# Fitting an antibody to a YcgL domain, mutation by mutation

How does an antibody grip a surface where greasy side chains sit among charged ones, and where much of the chain runs in loops? Covering nonpolar groups is favorable, but every polar group stripped of water needs a new partner. That is the problem posed by our target, the YcgL domain-containing protein CGSHiEE_04830 from Haemophilus influenzae.

The target sequence, which may be one domain of the protein: MLCAIYKSKKKLGSYLYVANREDFSLVPSVLLEHFGKPELVMMFNLLGRKALYNVDCNEVLETIKRQGFYLQIAKQDDGLFNSLSEIK

The starting antibody Fv: VH: EVQLVESGAEVKKPGSSVKVSCKASGDTLSNYVISWVRQAPGQGLEWMGGIIHSLGLTNYAQKFQGRVTITADESTSTAYMELSSLRSEDTAVYYCARGRYDRSSSGAKYYGMDVWGQGTTVTVSS VL: QSALTQPASVSGSLGQSVTISCTGSSSDILFLLVVSWYQQHPGKAPNLMIYDTNRASGVSNRFSGSKSGNTASLTISGLQAEDEADYYCSSYLTPWLSVFGGGTKLTVL

The predicted pose of the binder on its target:
Amino acid sequence: MLCAIYKSKKKLGSYLYVANREDFSLVPSVLLEHFGKPELVMMFNLLGRKALYNVDCNEVLETIKRQGFYLQIAKQDDGLFNSLSEIK
Amino acid sequence: EVQLVESGAEVKKPGSSVKVSCKASGDTLSNYVISWVRQAPGQGLEWMGGIIHSLGLTNYAQKFQGRVTITADESTSTAYMELSSLRSEDTAVYYCARGRYDRSSSGAKYYGMDVWGQGTTVTVSS
Amino acid sequence: QSALTQPASVSGSLGQSVTISCTGSSSDILFLLVVSWYQQHPGKAPNLMIYDTNRASGVSNRFSGSKSGNTASLTISGLQAEDEADYYCSSYLTPWLSVFGGGTKLTVL
């Protein structure tokens, strides 16, 4: 399964993963405003043999299936996105 | 006008399961999120989870993960919430609620829970 | 328990204004999230009053919502007896990631 990985200029170190390139329609609009204009980094095969640095590919795949996107948290934003795990 | 009608009150024993239905009249489920919210006696509102059936998306609050299952049957415009391994602290009124969502190239927007069911009282006692 | 903190109770006299606060547990939660407000009378289902900063359909203009920093506020002007109820803030990032505040009981004196 391929996903598209985007980086944020506004929130350095944050990455946004979506199932289809350039399809952000399942990403919350307030999140996109905070993230800024997504810049494509790569297409990545979540079922392939390669690993992502500091990211569990199975967690990414399951999260995209469940909610339509995955947000990799920047260190400076740990408070907000760690709190989302409790809401979840 | 859209109306959500829930199934009747239930009395359950600890360790059993309950399945509450929520039927939407006057509309379909296709453009809405159906959420389940409970309220124990004298307590506040607690979000349990929700479903966007047309997108195949379902999510649960962490507290209920593993015990709750939310489903929908679009042919009957009915959503369901099943809570397993019941305990006395699960005694509550269980509401279903709907909310509109929009999708665009600018992302998804959600407009809150604008229609609520009447509530289903579930009593868990030995 | 809740990521959103509300005062347990507030009171005001007929015709006065009151404000109910809803504060995120961390400085970032409400900055990024959308907040809604619900009114609940005893024995009744909740009723949506405010989504984001907009009044829901049919809601009196005496109700207004605002958000600044880590705090959302519901202001009720011209208090009437029927405003006596419980009020809940709710915050969401997605339709399937929502949380409620603990609730605020409004007493009209």

Nothing here is measured: every structure and outcome is a computed prediction. Numbering runs sequentially along each chain, without an antibody scheme. Binder residues carry VH or VL, and residues without that label belong to the target.

At the start, CDR-H3 lies along the target from Ser25 to Ser29, and CDR-H2 touches Leu26 and Arg66. CDR-L3 meets Pro28, Leu31, Gln67, Phe69 and the target's C-terminal tail, while CDR-L1 reaches Leu80. A script makes each variant from the best design so far, which we call the incumbent.

## VL L97I

We begin in CDR-L3, where VL Leu97 rests against Ile87 and Lys88. With isoleucine, predicted binding is about the same, and the starting design stays. The pose shifts, the new side chain meets Leu84 and Glu86, and VH Asn59 trades its hydrogen bond to Arg66 for one to Glu86. These exchanges may simply cancel.

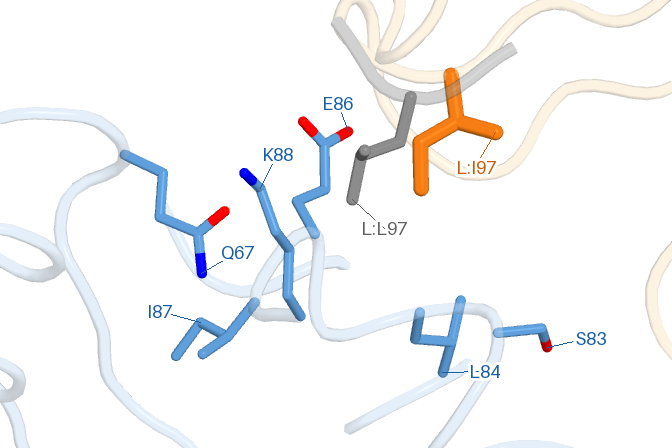
VL L97I, with the old side chain gray, the new one orange, and target residues including Leu84, Glu86, Ile87 and Lys88 blue. The close-ups each come from a single predicted structure, whose polar contacts are dashed; some don't hold up in repeat predictions, and the text doesn't count them.

## VH A108I

VH Ala108, in CDR-H3, touches Leu26 and forms main-chain hydrogen bonds with Val27 and Ser29. The isoleucine variant scores above the starting design and becomes the incumbent.

The main-chain pairing survives, and the larger side chain now reaches Pro28 as well as Leu26. Isoleucine branches at its beta carbon and favors an extended backbone, so it plausibly supports that pairing while covering more nonpolar surface.

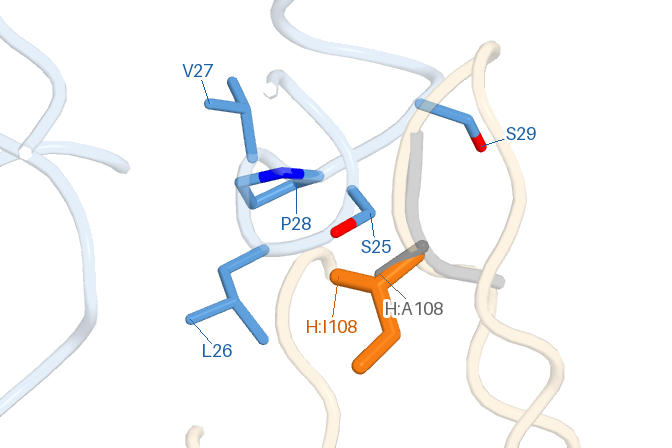
VH A108I beside the target segment from Ser25 to Ser29.

## VH S106R with VL Y92F, T94A and L97S

In CDR-H3, VH Ser106 grazes Ser29 and Leu32. In CDR-L3, VL Tyr92 has no stable contact, VL Thr94 sits on Pro28, and VL Leu97 now only brushes the tail. Mutating all four leaves the variant level with the incumbent, so none is kept.

In a shifted pose, VH Arg106 makes a backbone hydrogen bond to Ser29 and VL Ala94 meets Leu84, while the other two find no steady partner. Gains and losses could be masking each other.

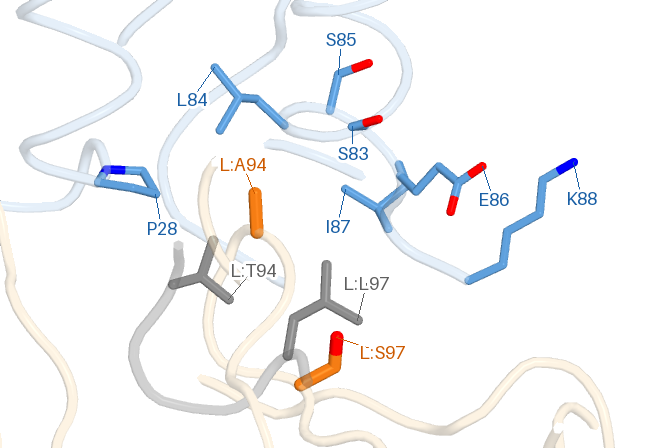
VL T94A and L97S, with target Pro28 and Ser83 through Lys88.

## VL F31L

VL Phe31, in CDR-L1, makes no lasting contact with the target. With leucine, predicted binding is slightly stronger, and this variant takes over as incumbent. The leucine makes no lasting contact either, so the interface does not explain the small gain.

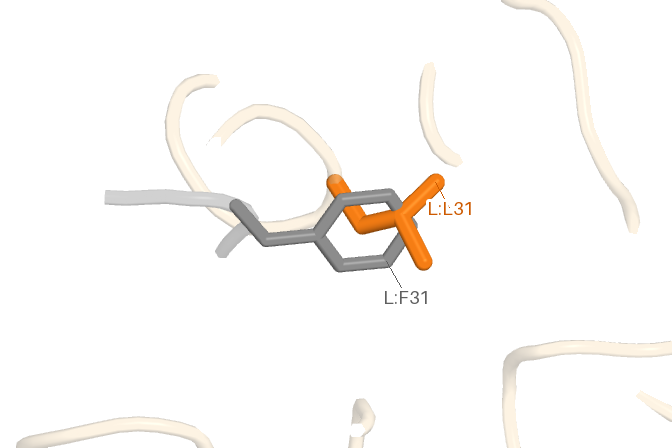
VL F31L, with the old binder overlaid on the new pose and no target residue near enough to draw.

## VH G107M and I108N with VL I29W and W96S

VH Gly107 skims the target around Phe24, and VH Ile108 covers Leu26, Val27 and Pro28. VL Ile29 has no regular partner, and VL Trp96 leans on Gln67. The variant scores far below the incumbent and is dropped.

No reliable pose emerges, so we have no new contacts to read. Placing polar asparagine against a nonpolar patch is a reasonable suspect, but the four mutations cannot be separated.

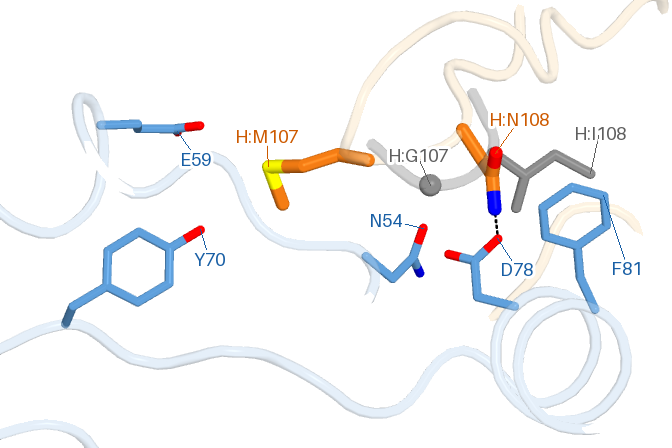
VH I108N and G107M, with the old binder overlaid on the new pose, near target Asn54, Glu59, Tyr70, Asp78 and Phe81.

## VH I34T, L57I and I108A with VL W96P

VH Ile34, in CDR-H1, has no steady hold on the target. VH Leu57 and VL Trp96 both touch Gln67, and VH Ile108 spans Leu26 to Pro28. Predicted binding is far weaker with these mutations, and the incumbent stands.

VH Ala108 keeps the main-chain pairing but packs against Leu26 alone. The pose moves, both contacts with Gln67 go, and VH Asn59 loses its bond to Arg66. Undoing the earlier isoleucine gain probably contributes, and proline may also distort CDR-L3.

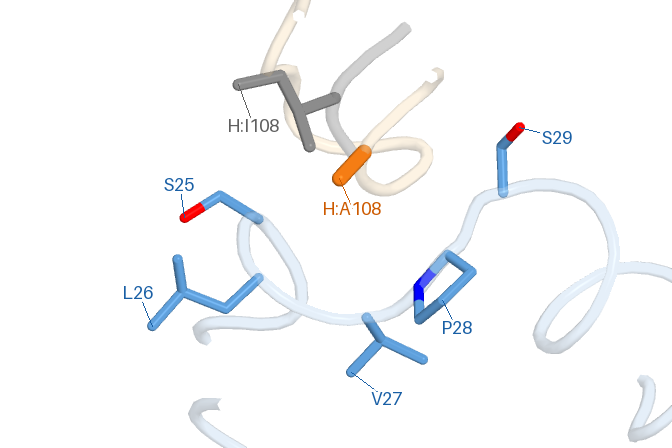
VH I108A against target Ser25 through Ser29.

## VH I108A with VL L30I, L33G and T94F

Here VH Ile108, lying across Leu26 to Pro28, changes alongside three light-chain residues. VL Leu30 has no stable contact, VL Leu33 brushes Val30, and VL Thr94 grazes Pro28. This combination scores far below the incumbent and is discarded.

VH Ala108 retains the backbone bonds but loses the packing, and the altered pose again breaks the bond from VH Asn59 to Arg66. Main-chain pairing alone seems insufficient, though the other mutations may share the blame.

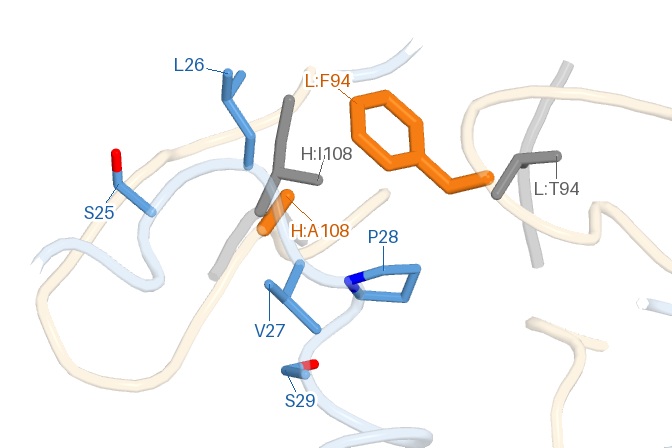
VH I108A and VL T94F near target Ser25 through Ser29, with the old binder overlaid on the new pose.

## VH L57I

VH Leu57, in CDR-H2, lies against Gln67. Swapping in its isomer makes no real difference to predicted binding, so leucine stays. VH Ile57 touches both Leu26 and Gln67, and VH Arg103 gains a salt bridge to Asp23, while VH Ile108 slips off Pro28. Either aliphatic shape appears acceptable here.

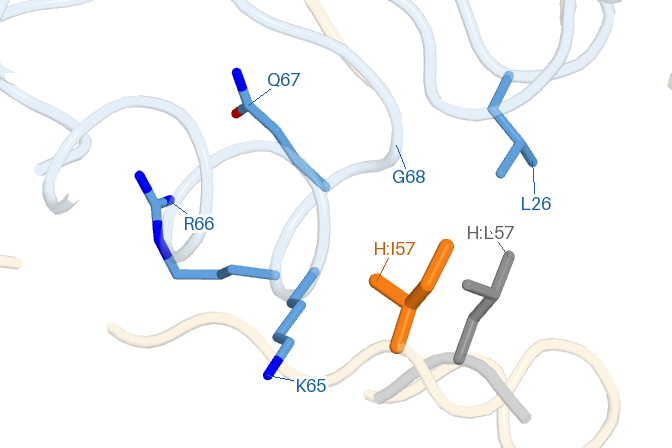
VH L57I with target Leu26 and Lys65 through Gly68.

## VL T94Y

VL Thr94 makes only glancing contact with Pro28. With tyrosine in its place, predicted binding is weaker, and the mutation is set aside.

Yet the ring packs against Pro28, Gln67 and Phe69, and the tyrosine hydrogen-bonds to Gln67. Meanwhile, VH Leu57 moves from Gln67 to Leu26. In these surroundings, accommodating the ring may cost more than its contacts return.

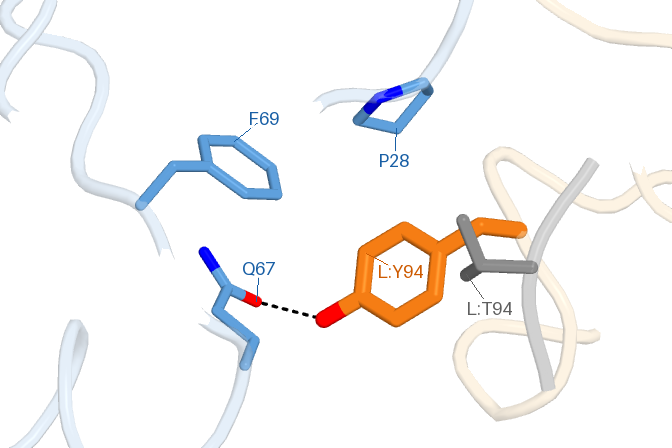
VL T94Y among target Pro28, Gln67 and Phe69.

## VL W96Q

VL Trp96 lays its indole against Gln67. The glutamine variant scores about even with the incumbent and is not adopted. The smaller side chain only skims Arg66 and Gln67, while other light-chain residues pick up Asp78, Gly79 and Leu84. The indole looks dispensable, or its loss is offset.

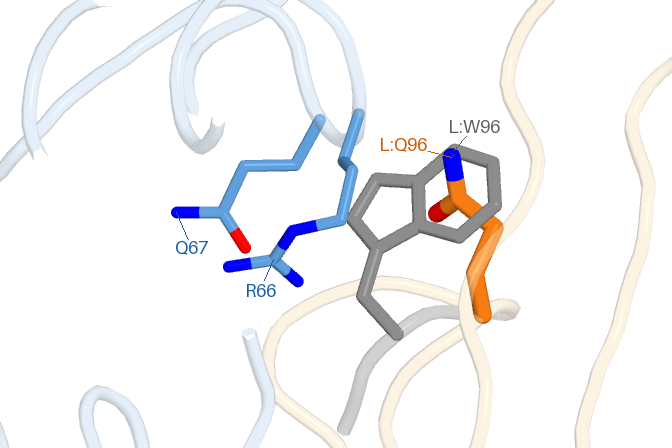
VL W96Q beside target Arg66 and Gln67.

## VL I29W

VL Ile29, in CDR-L1, has no consistent target contact. Tryptophan leaves predicted binding essentially unchanged, and the incumbent remains. The ring reaches Leu80 and Ser83, while VH Ile108 loses Pro28. Extra contact near the tail apparently brings no net benefit.

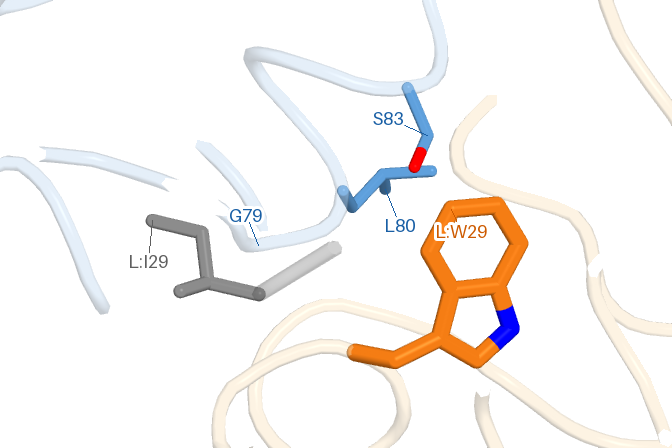
VL I29W near target Gly79, Leu80 and Ser83, with the old binder overlaid on the new pose.

## VH I108M

We return to VH Ile108 and its contacts with Leu26, Val27 and Pro28. Methionine scores below it, so isoleucine is retained.

The backbone bonds persist, but the side chain packs only against Leu26. Methionine is nonpolar too, but unbranched and flexible, which suggests that shape and rigidity matter. Losing Pro28 cannot be the whole reason, since other variants lose that contact at no evident cost.

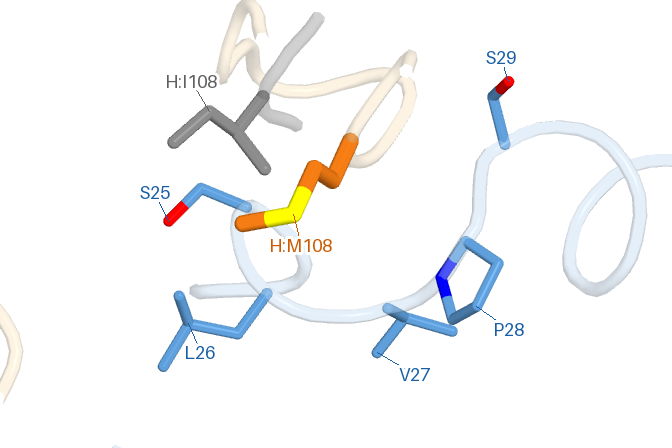
VH I108M along target Ser25 through Ser29.

## VL L93I

VL Leu93, in CDR-L3, sits against Pro28. Predicted binding holds steady with isoleucine, and the mutation is not carried forward. The new side chain contacts Phe81 and Leu84 instead, probably exchanging one nonpolar patch for a comparable one.

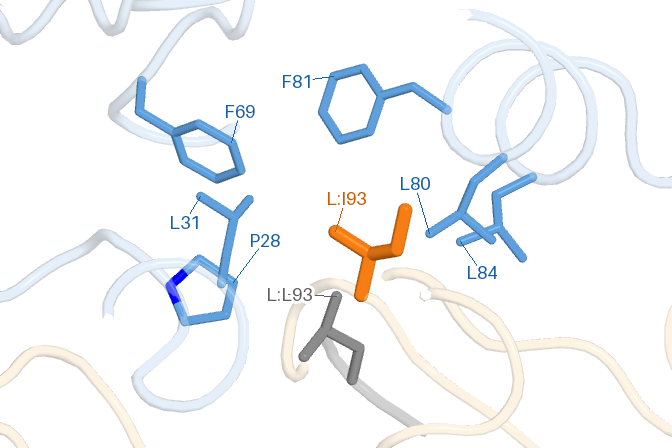
VL L93I with target Pro28, Phe81, Leu84 and their neighbors, the old binder overlaid on the new pose.

## VH T58I

VH Thr58, in CDR-H2, pairs its backbone with that of Arg66. The isoleucine variant scores neither clearly above nor below the incumbent, which stays. The hydrogen bond gives way to a faint touch, while the light chain gains bonds to Glu86 and Lys88 that may compensate.

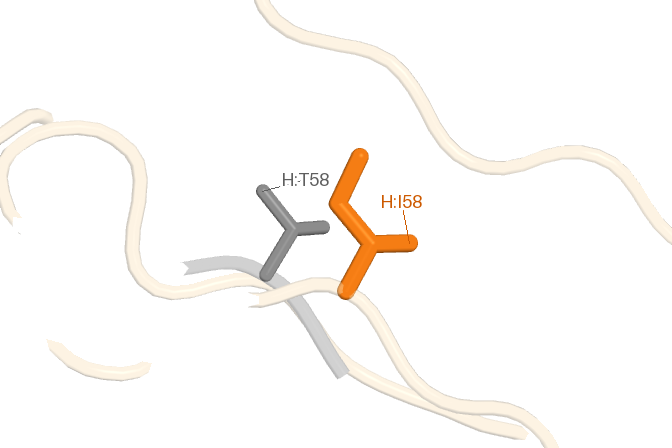
VH T58I, with no target residue close enough to show.

## VL L33G

VL Leu33, in CDR-L1, just reaches Val30. With glycine, predicted binding is weaker, and we keep leucine. The position still only grazes Val30, and VH Ile108 loses Pro28, so the contacts offer no clear explanation. Glycine may loosen the loop or remove support for its neighbors.

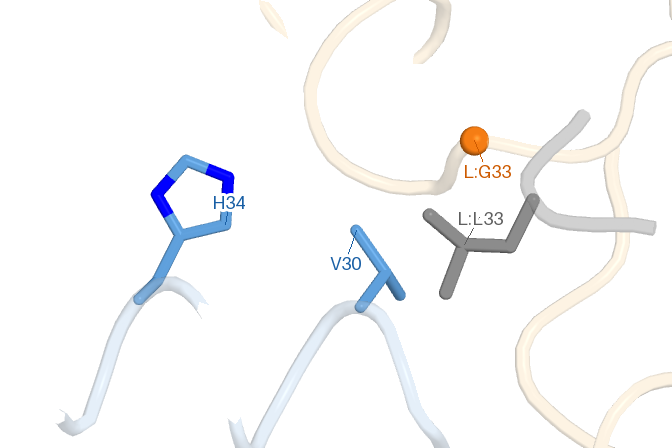
VL L33G near target Val30 and His34.

## VH S105Y

VH Ser105, in CDR-H3, lightly touches Phe24. The tyrosine variant scores below the incumbent and is rejected. Despite its size, the ring makes no firmer contact with Phe24. It may burden the loop without finding a pocket, though the contacts do not establish a cause.

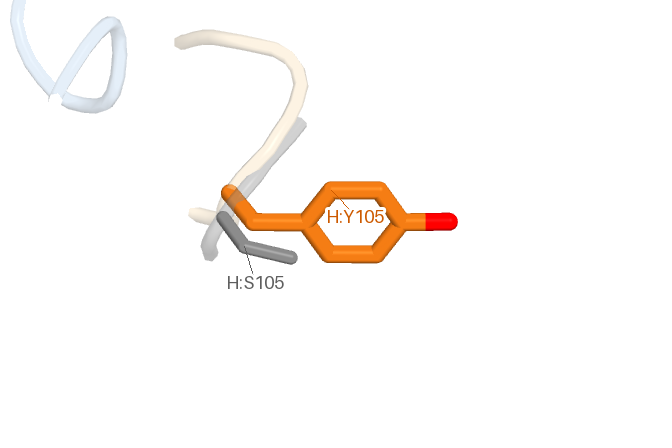
VH S105Y, with no target residue within drawing range.

## VH T58E with VL L31F, T94Y and W96Q

VH Thr58 holds the backbone of Arg66, VL Leu31 lacks a steady partner, VL Thr94 grazes Pro28, and VL Trp96 rests on Gln67. With all four mutated, predicted binding is stronger, and we have a new incumbent.

The pose shifts. VL Tyr94 now lies against Phe69, Leu71 and Ile73 and hydrogen-bonds to the backbone of Leu71, satisfying both its ring and its polar character. VH Glu58 keeps the backbone bond and adds packing with Arg66, whose charge it complements. VL Phe31 brushes Leu84, VL Gln96 has no stable contact, and VL Tyr92 gains Pro28.

Recall that T94Y alone scores lower, W96Q alone is neutral, and L31F reverses a slight gain. Perhaps removing the bulky tryptophan lets the tyrosine reach a better site, but no variant isolates that pair, so the credit belongs to the combination.

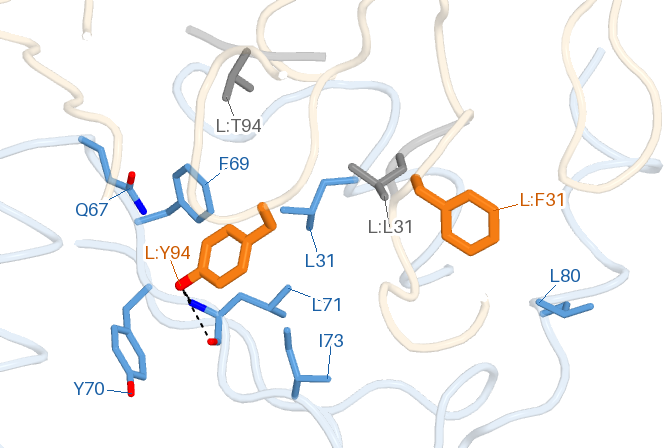
VL T94Y and L31F with target residues including Phe69, Leu71 and Ile73, the old binder overlaid on the new pose.

## VL I29W on the new incumbent

In this pose, VL Ile29 packs against Ile73. With tryptophan, predicted binding is probably weaker, so isoleucine stays.

The indole reaches Lys11, Ser14, His34, Leu71 and Ile73, but the pose moves and VL Leu33 loses Val30. Bulk that was tolerated when this position was free may now disturb an existing fit.

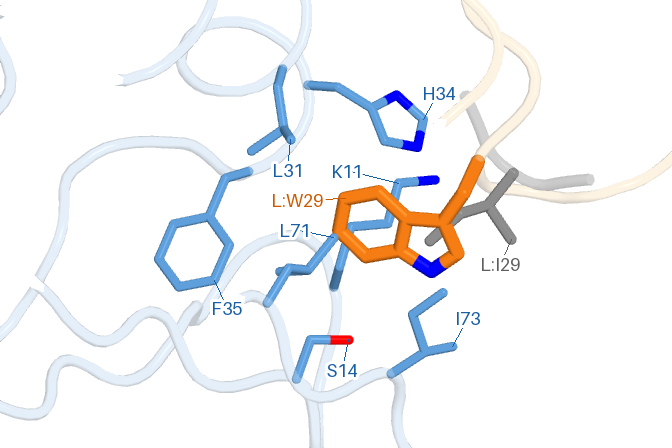
VL I29W among target Lys11, Ser14, His34, Leu71 and Ile73.

## VH T58E and A108I with VL T94Y and W96Q: the accumulated mutations

The best design overall is the incumbent we now hold: VH: EVQLVESGAEVKKPGSSVKVSCKASGDTLSNYVISWVRQAPGQGLEWMGGIIHSLGLENYAQKFQGRVTITADESTSTAYMELSSLRSEDTAVYYCARGRYDRSSSGIKYYGMDVWGQGTTVTVSS VL: QSALTQPASVSGSLGQSVTISCTGSSSDILFLLVVSWYQQHPGKAPNLMIYDTNRASGVSNRFSGSKSGNTASLTISGLQAEDEADYYCSSYLYPQLSVFGGGTKLTVL

It scores far above the start, and its interface is predicted with confidence. It carries VH T58E and A108I and VL T94Y and W96Q, with VL position 31 back at phenylalanine.

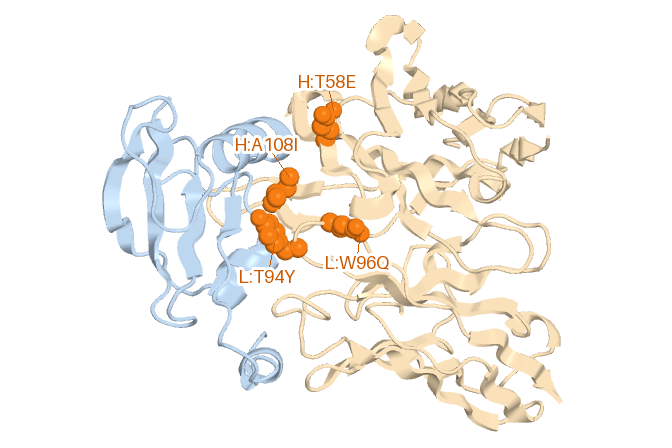
The whole final complex, with the target pale blue, the binder pale orange, and side chains that differ from the start as orange spheres.

## What this target wants

The predictions favor a binder that pairs with the main chain of Val27 and Ser29 while covering Leu26 to Pro28 with a branched, nonpolar side chain. At VH 108, isoleucine does this better than alanine or methionine. Around it, VH Arg103 bonds to Ser25, and VH Tyr110 and VL Tyr92 press on Pro28.

They also favor tyrosine at VL 94, provided the surrounding residues let it reach Phe69, Leu71 and Ile73 and bond to the target's backbone. Aliphatic residues complete that side, with VL Ile29 on Ile73 and VL Leu33 and VL Val34 on Val30. In CDR-H2, VH 57 accepts leucine or isoleucine against Leu26 and Gln67, VH Glu58 holds Arg66, and VH Asn59 bonds to Gln67.

The predictions argue against shrinking VH 108 or making it flexible, against glycine at VL 33 and tyrosine at VH 105, and probably against tryptophan at VL 29 once that position is packed. New contacts with the target's tail bring no clear gain. Above all, they favor residues that fit together in one pose over those that merely touch more of the target.